Designing a minibinder against TRM112-like protein

The target was the multifunctional methyltransferase subunit TRM112-like protein from Neognathae.

Target sequence: MKLLTHNLLCSNVRGLRPGGGFPLRIQASDVCVRPVPFNAAFVARLVPRLRWAALLEAAESLGHPSELPPEPAPDYEGDETFLRRVHHVLLEVEVLEGFLQCPDSGRQFPISRGIPNMLLSEEEA

Starting minibinder: MYEKAYEFLKKNIDDPDKLYNFNGLQILLAYLIDGKDPKKYYPIIEKALEKLKESGKPSPNIKHKIKVFDKKKDLLKEYIKENQ

This is the structural model for those sequences.
Amino acid sequence: MKLLTHNLLCSNVRGLRPGGGFPLRIQASDVCVRPVPFNAAFVARLVPRLRWAALLEAAESLGHPSELPPEPAPDYEGDETFLRRVHHVLLEVEVLEGFLQCPDSGRQFPISRGIPNMLLSEEEA
Amino acid sequence: MYEKAYEFLKKNIDDPDKLYNFNGLQILLAYLIDGKDPKKYYPIIEKALEKLKESGKPSPNIKHKIKVFDKKKDLLKEYIKENQ
């Protein structure tokens, strides 16, 4: 699981308030780094679409304190060092094995072979 | 599990009440980024979301989830273009 995926996932357990079930808590048992070709323009377009605080928290929880600032600077698009750090954290850090946990319900979702299983029964959804 | 989510969406594409929980859509979203063969599943996500937007009078919560997932879909389209 890339941290881009984590930033987009939430728990859809029934009965949560709007915006509930996010961020998912990560319990990683296996983490790796896999190189991904850097695209500065693509990364720059992602930054305003991200839930930034959730990305920082996730990266810190994996032992990859990202050297990312608390917020992107106003002129971040011209900062290649910043964009390369975002690229690394967002796309190159992968959780191979572990769990995601809903912060509201405590429901756990397994991560296996880098793929989170977000499956809910009809009664849970 | 993503094959089951794909077949569920195909079977139920014309029944918005079966799509409102976003369960199948989110499974396929995760697979598009972290899985193999992401181009296969993007068209069904796009179609399912279009069907949800055309659906009757969803609750305010479902309406909000549709808007949020539409932004995720736009990001996924760009991700596939740049990384596939």

All structures and effects described here came from computational prediction, and none was confirmed by experiment.

1. The starting binder, as first parent, received p.Tyr31His and p.Glu78Lys. Tyr31 had touched target Ile115, while Glu78 lay against target Phe42 and formed salt bridges with target Arg45 and Arg49. The variant scored far below the parent. His31 kept no stable contact and Lys78 put a positive charge near target Arg49, so lost packing and repulsion may both have contributed.

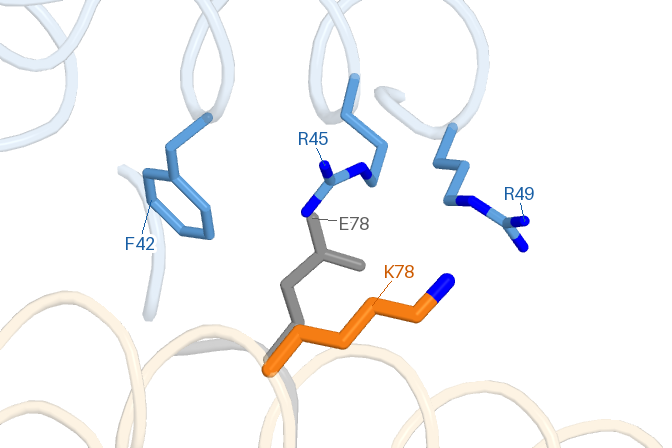
The p.Glu78Lys site, with the old side chain gray, the new one orange, and target Phe42, Arg45 and Arg49 blue. In every panel, a dashed line is a polar contact in that particular model; a bond that most other predictions lack is treated as absent in the text.

2. In helix 2, p.Ile27Phe replaced a side chain resting on target Met118 and Leu119. It was predicted to be strongly deleterious. Phe27 touched target Asn117 and Leu119 but missed Met118, suggesting that the ring fitted less well than a compact, branched side chain.

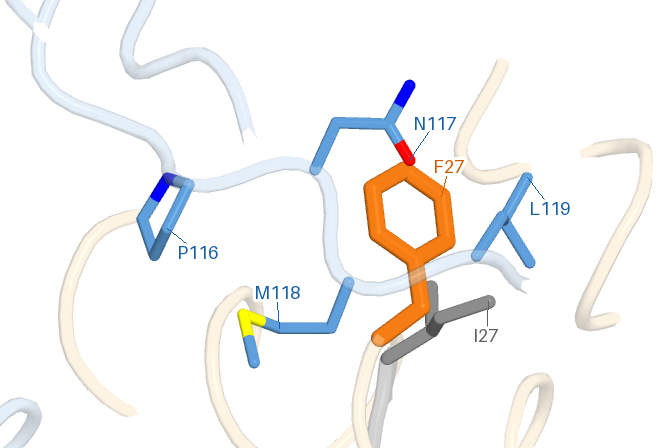
The p.Ile27Phe site with target Asn117, Met118 and Leu119.

3. The edits p.Ile27Pro and p.Ala30Glu changed that same isoleucine and an alanine touching target Leu9 and Pro116. This variant scored far below the parent and could not be placed reliably on the target. Proline may have disrupted the helix, and glutamate may have forced a charge against nonpolar residues.

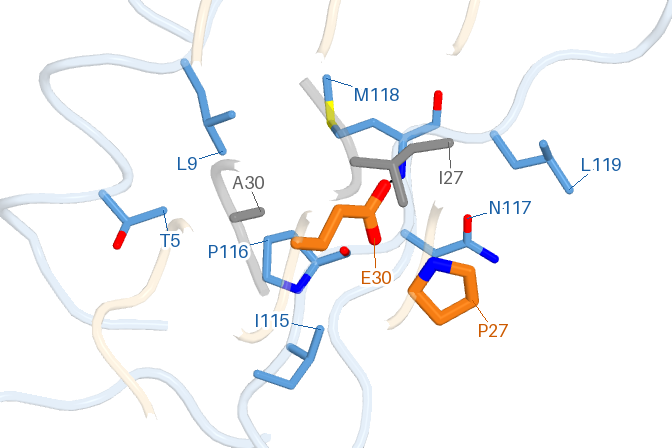
The p.Ile27Pro and p.Ala30Glu sites with target Leu9, Pro116, Met118 and Leu119.

4. In helix 4, p.Glu82Met replaced a residue that hydrogen-bonded to target Asn39, touched Phe42 and paired with Arg45. The prediction was neutral. Met82 lay against target Asn39 and Phe42, so the polar bonds at this position appeared dispensable. The parent was kept.

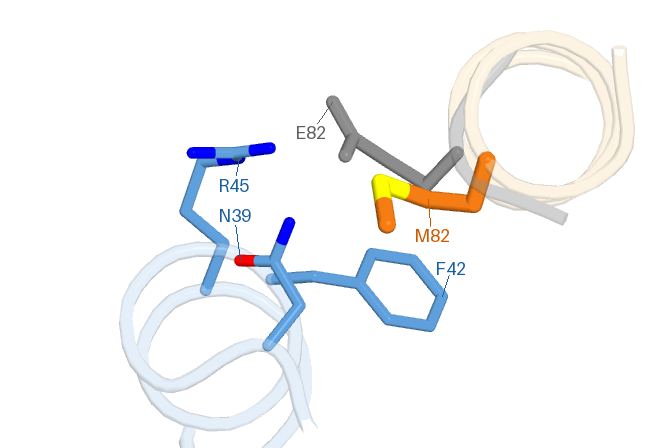
The p.Glu82Met site with target Asn39, Phe42 and Arg45.

5. Next came p.Asn61Lys and p.Glu78Gln. Asn61 had grazed target Pro18, and Glu78 had paired with target Arg45 and Arg49. The variant scored below the parent. Lys61 only brushed target Leu16, while Gln78 still touched target Phe42 but formed no salt bridges, a plausible cost that was not tested alone.

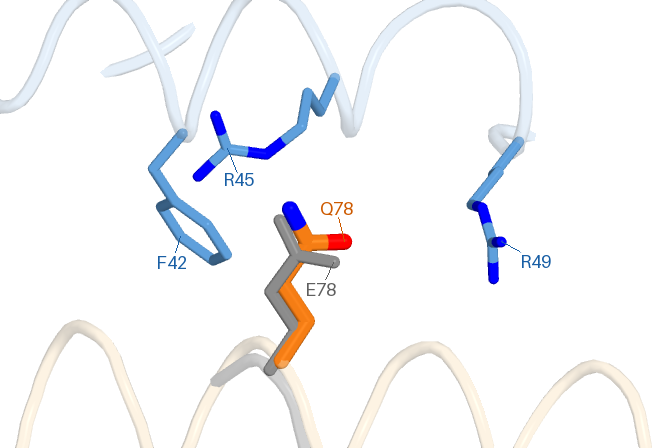
The p.Glu78Gln site with target Phe42, Arg45 and Arg49.

6. The edit p.Asp34Asn accompanied p.Glu78Lys at the arginine-facing position. Asp34 had touched target Met1 and hydrogen-bonded to target Thr5 and the Lys2 backbone. Together the edits were predicted to be strongly deleterious, and no reliable complex emerged. Charge reversal at binder position 78 was a suspect, as in variant 1.

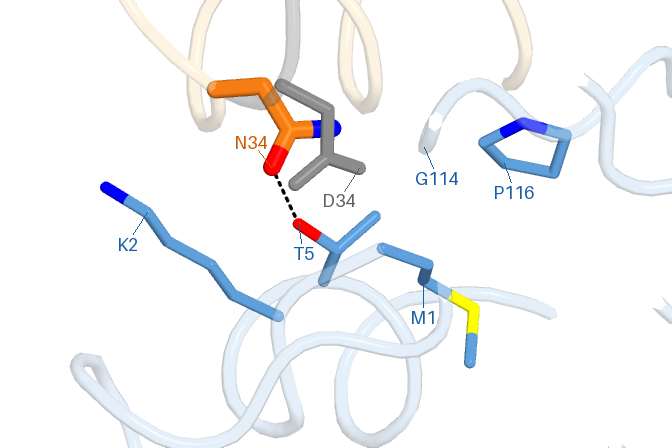
The p.Asp34Asn site with target Met1, Lys2 and Thr5.

7. With p.Tyr20Met and p.Glu78Asp, a tyrosine lacking stable contacts was replaced and the acid facing target Arg45 and Arg49 was shortened. The variant scored level with the parent and was not adopted. Met20 also found no steady partner, while Asp78 paired with target Arg49, suggesting that a shorter acid could serve.

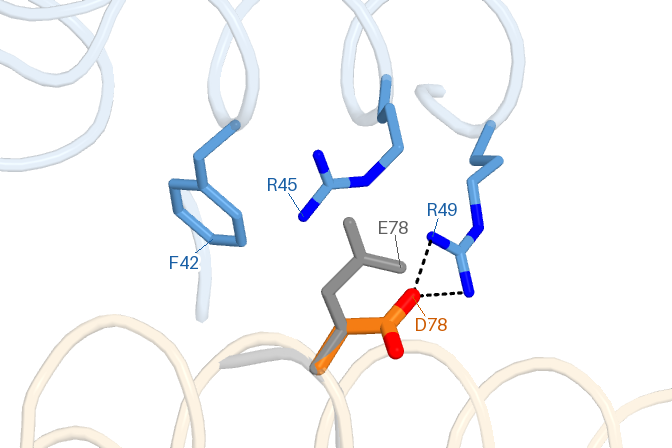
The p.Glu78Asp site with target Phe42, Arg45 and Arg49.

8. The same shortening, p.Glu78Asp, was combined with p.Lys72Tyr. Lys72 had touched target Leu8 and bonded to its backbone, close to the like charge of target Arg51. The pair scored far below the parent. Asp78 paired with target Arg45, and Tyr72 touched target Leu8 but bonded to the Arg49 backbone instead. Binder Leu75 also left target Leu8, so the ring may have disturbed neighboring packing.

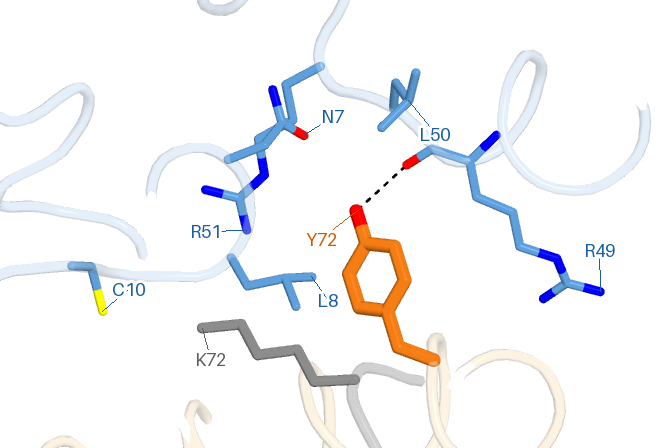
The p.Lys72Tyr site with target Leu8, Arg49 and Arg51.

9. Helix 2 received p.Asn21Trp and p.Ile33Trp. Asn21 had touched target Ala125, and Ile33 had nestled against target Lys2, Leu4 and Thr5. The prediction was strongly deleterious, with no dependable binding arrangement. Crowding by either tryptophan was a possible cause.

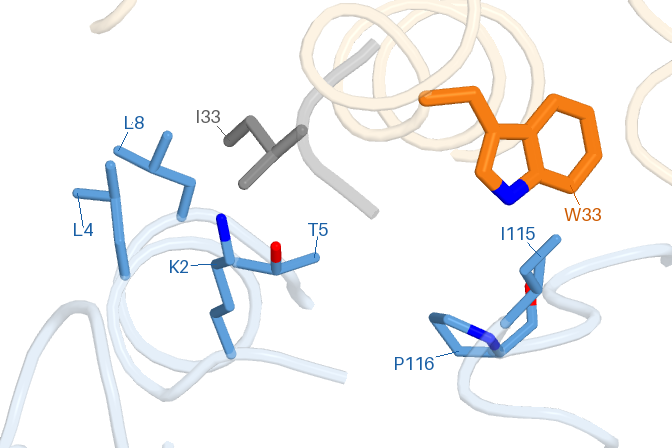
The p.Ile33Trp site, overlaid on the parent's pose, with target Lys2, Leu4 and Thr5.

10. The edits p.Leu19Asn and p.Glu82Ala replaced a leucine without stable contacts and the glutamate engaging target Asn39, Phe42 and Arg45. This variant scored above the parent and took its place. Asn19 hydrogen-bonded to the target Asn12 backbone, Ala82 still touched target Phe42, and binder Tyr20 settled against target Ser121, Glu122 and Ala125. These gains may have outweighed the lost bonds, although neither edit was isolated.

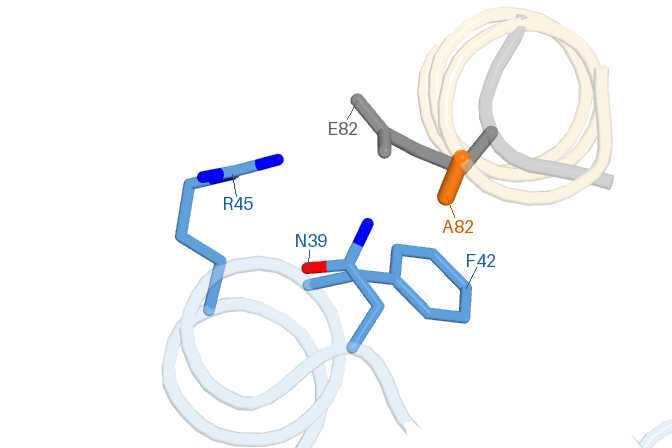
The p.Glu82Ala site with target Asn39, Phe42 and Arg45.

11. On the new parent, p.Asp34Asn alone changed the residue contacting target Met1, Lys2 and Thr5. It was predicted to be neutral and was not retained. Asn34 preserved the packing and hydrogen bonds, implying that charge was unnecessary here and pointing further toward Lys78 in variant 6.

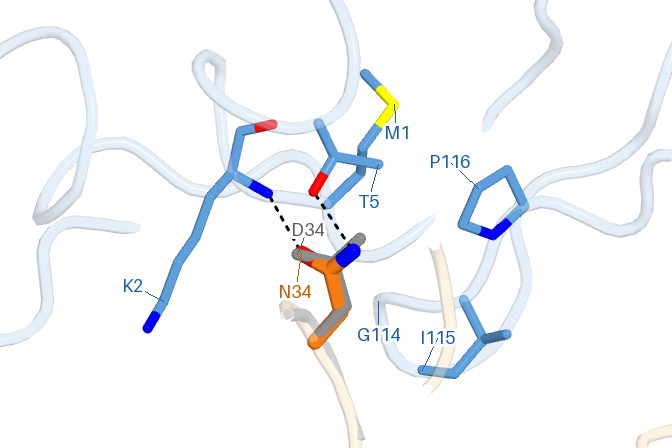
The p.Asp34Asn site with target Met1, Lys2, Thr5 and Ile115.

12. The pair p.Ile33Tyr and p.Leu75Met altered two nonpolar contacts. Ile33 had touched target Lys2 and Leu4, while Leu75 sat among target Leu4, Leu8, Leu46 and Arg49. The variant scored far below the parent, and its placement was uncertain. As in variant 9, an aromatic residue at binder position 33 may have been too bulky, but Met75 could also have contributed.

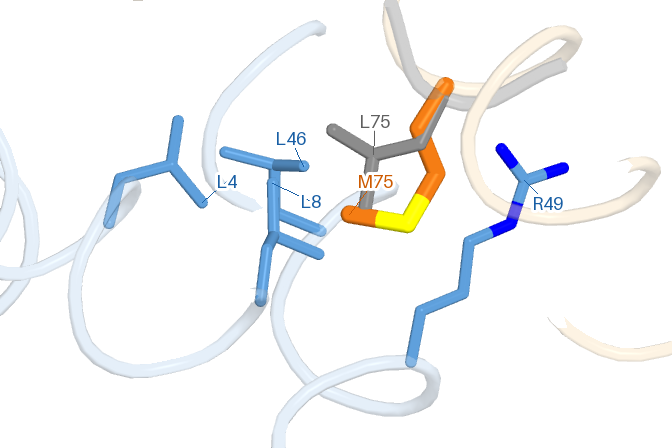
The p.Leu75Met site with target Leu4, Leu8, Leu46 and Arg49.

13. The edit p.Asp34Gly removed the side chain bonded to target Lys2 and Thr5. A strongly deleterious effect was predicted. Gly34 merely grazed target Ile115, and binder Tyr79 lost its bond to target Lys2. Since asparagine had been tolerated, the likely costs were missing hydrogen bonds and a more flexible helix.

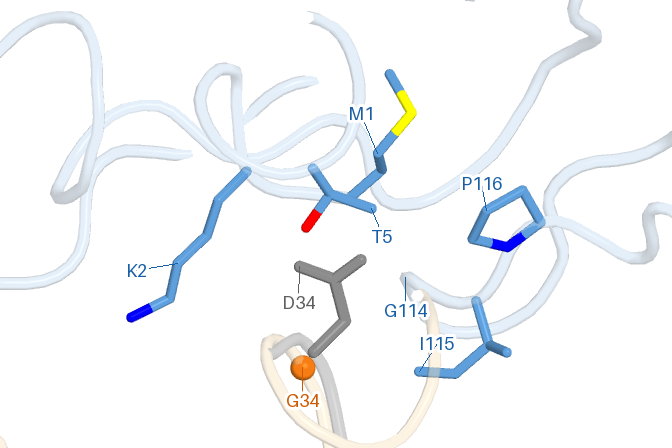
The p.Asp34Gly site with target Lys2, Thr5 and Ile115.

14. Next were p.Met1Ser and p.Asn23Val. Binder Met1 had touched target Asn117, while Asn23 touched target Leu120 and bonded to the Met118 backbone. The pair was predicted to be beneficial and was carried forward. Ser1 had no stable contact, and Val23 lay against target Leu119 and Leu120. Valine plausibly suited those leucines, though its effect was not separated from that of serine.

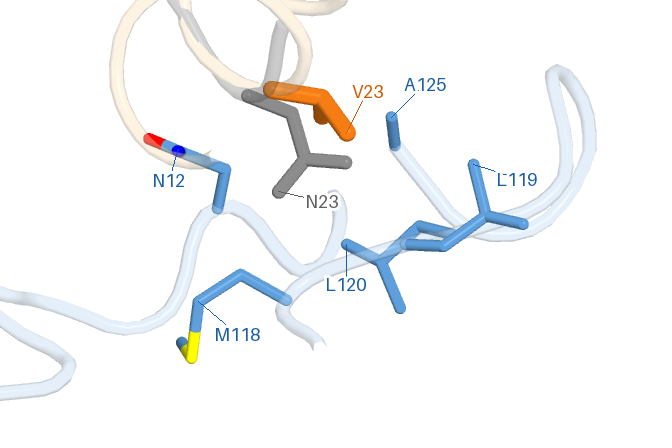
The p.Asn23Val site with target Met118, Leu119 and Leu120.

15. Two tyrosines changed in p.Tyr20Leu and p.Tyr79Ala. Tyr20 had bonded to the target Leu120 backbone and touched Ser121, Glu122 and Ala125; Tyr79 had bonded to target Lys2 and touched Leu4 and Phe42. The variant scored far below the parent. Leu20 retained only target Ala125 and Ala79 only target Phe42, so losses at either site could have been responsible.

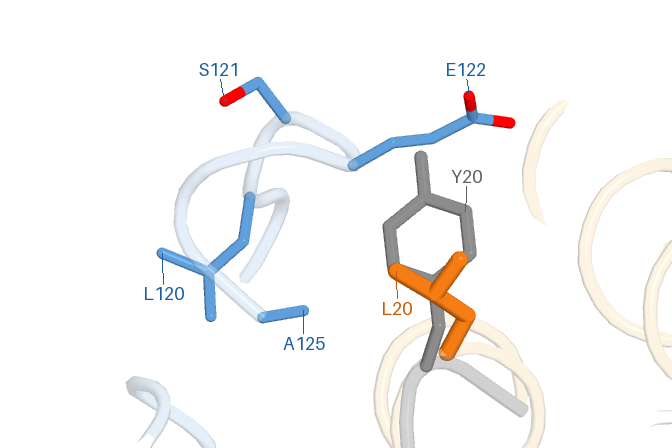
The p.Tyr20Leu site with target Leu120, Ser121, Glu122 and Ala125.

16. The single edit p.Tyr20Gln replaced the same tyrosine along the target's C-terminal stretch. It scored above the parent and was carried forward. Gln20 bonded to the target Glu122 backbone and touched Glu122 and Ala125. Binder Phe8 and Lys11 also reached target Glu122, the lysine through a salt bridge. The slimmer polar side chain may have let helix 1 approach.

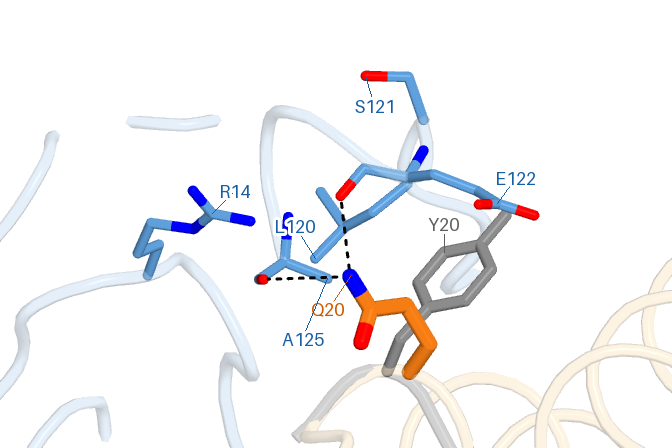
The p.Tyr20Gln site with target Ser121, Glu122 and Ala125.

17. The edit p.Phe22Leu changed a residue whose backbone bonded to target Asn12. It was predicted to be deleterious. Leu22 scarcely reached that asparagine, and binder Phe8, Lys11 and Gln20 each lost an interaction with target Glu122. The ring may have helped position this region indirectly.

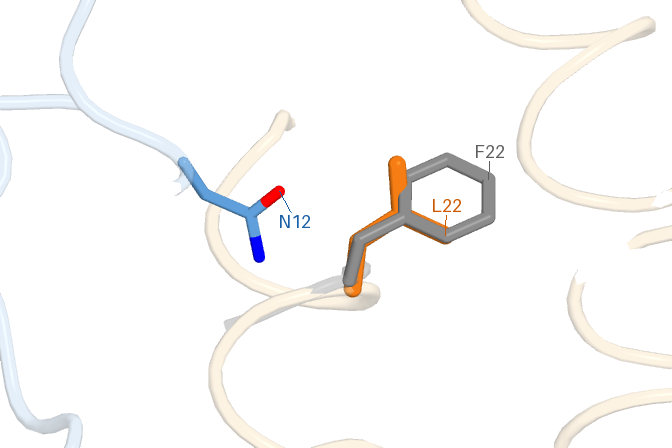
The p.Phe22Leu site with target Asn12.

18. The edits p.Tyr31Phe and p.Lys72Met changed the partners of target Ile115 and Leu8, respectively. The result scored far below the parent. Phe31 still touched target Ile115, while Met72 touched target Leu8 and Arg49 without the bond to the Leu8 backbone. Variant 8 had also lost that bond, suggesting it mattered, although a role for the Tyr31 hydroxyl was not excluded.

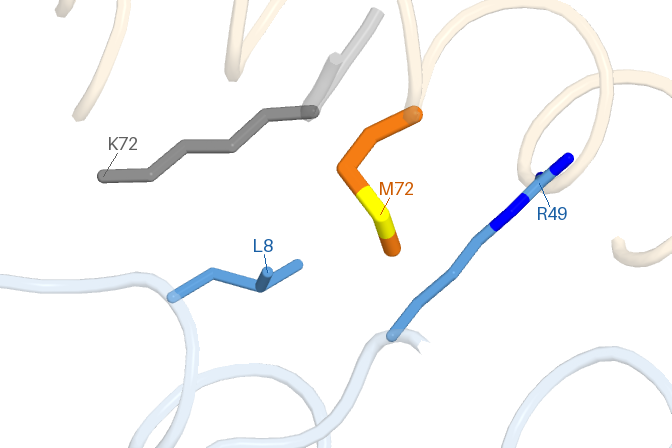
The p.Lys72Met site with target Leu8 and Arg49.

19. Helix 4 received p.Lys71Phe and p.Leu75Ile. Lys71 had lacked a steady partner, whereas Leu75 touched target Leu4, Leu8, Leu46 and Arg49. The pair was predicted to be neutral, leaving the parent in place. Phe71 gained target Arg49 and Ile75 lost only target Leu4, changes that were perhaps minor or offsetting.

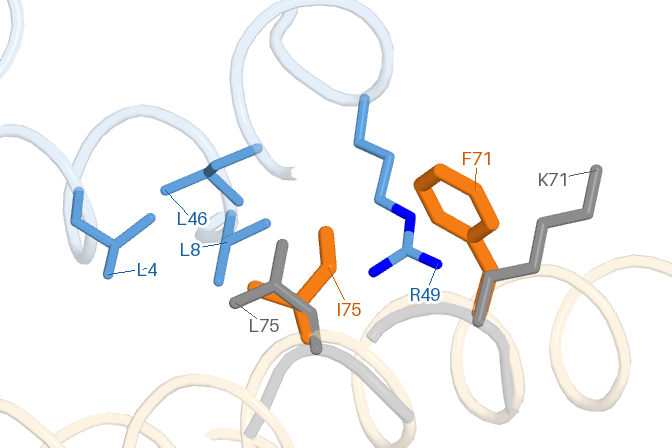
The p.Lys71Phe and p.Leu75Ile sites with target Leu4, Leu8, Leu46 and Arg49.

Variant 16 was the best overall, carrying p.Met1Ser, p.Leu19Asn, p.Tyr20Gln, p.Asn23Val and p.Glu82Ala. It scored far above the starting binder, and its interface was predicted with confidence.

Final sequence: SYEKAYEFLKKNIDDPDKNQNFVGLQILLAYLIDGKDPKKYYPIIEKALEKLKESGKPSPNIKHKIKVFDKKKDLLKEYIKANQ

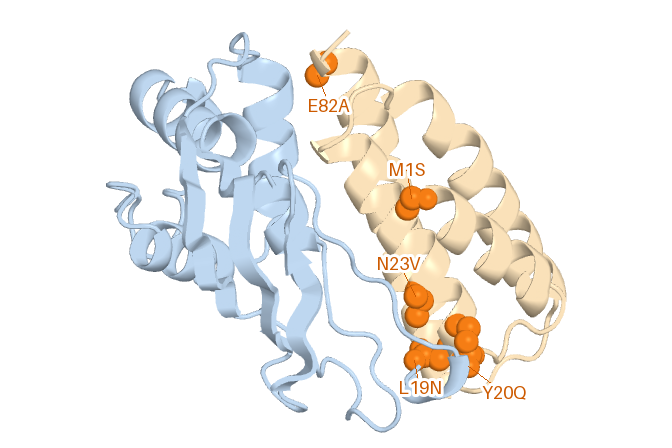
The final complex, with the target pale blue, the binder pale orange and side chains differing from the start as orange spheres.

The predictions favored an interface carried by binder helices 2 and 4, with compact nonpolar side chains at its center: Ile27 against target Met118 and Leu119, Ala30 against target Pro116, Ile33 against target Leu4, and leucine or possibly isoleucine at 75 against target Leu8 and Leu46. Around these, they favored aspartate or asparagine at binder position 34, lysine at 72 for the target Leu8 backbone, an acid at 78 facing the target arginines, and retention of binder Phe22, Tyr31 and Tyr79.

Predicted gains clustered early in helix 2, with hydrogen-bonding amides at 19 and 20 and valine at 23, although only Gln20 was tested alone. Binder position 82 needed no charge. The predictions disfavored phenylalanine at 27, glycine at 34 and leucine at 22. Paired edits also argued, less directly, against proline at 27, charge at 30, aromatic bulk at 33 and positive charge at 78.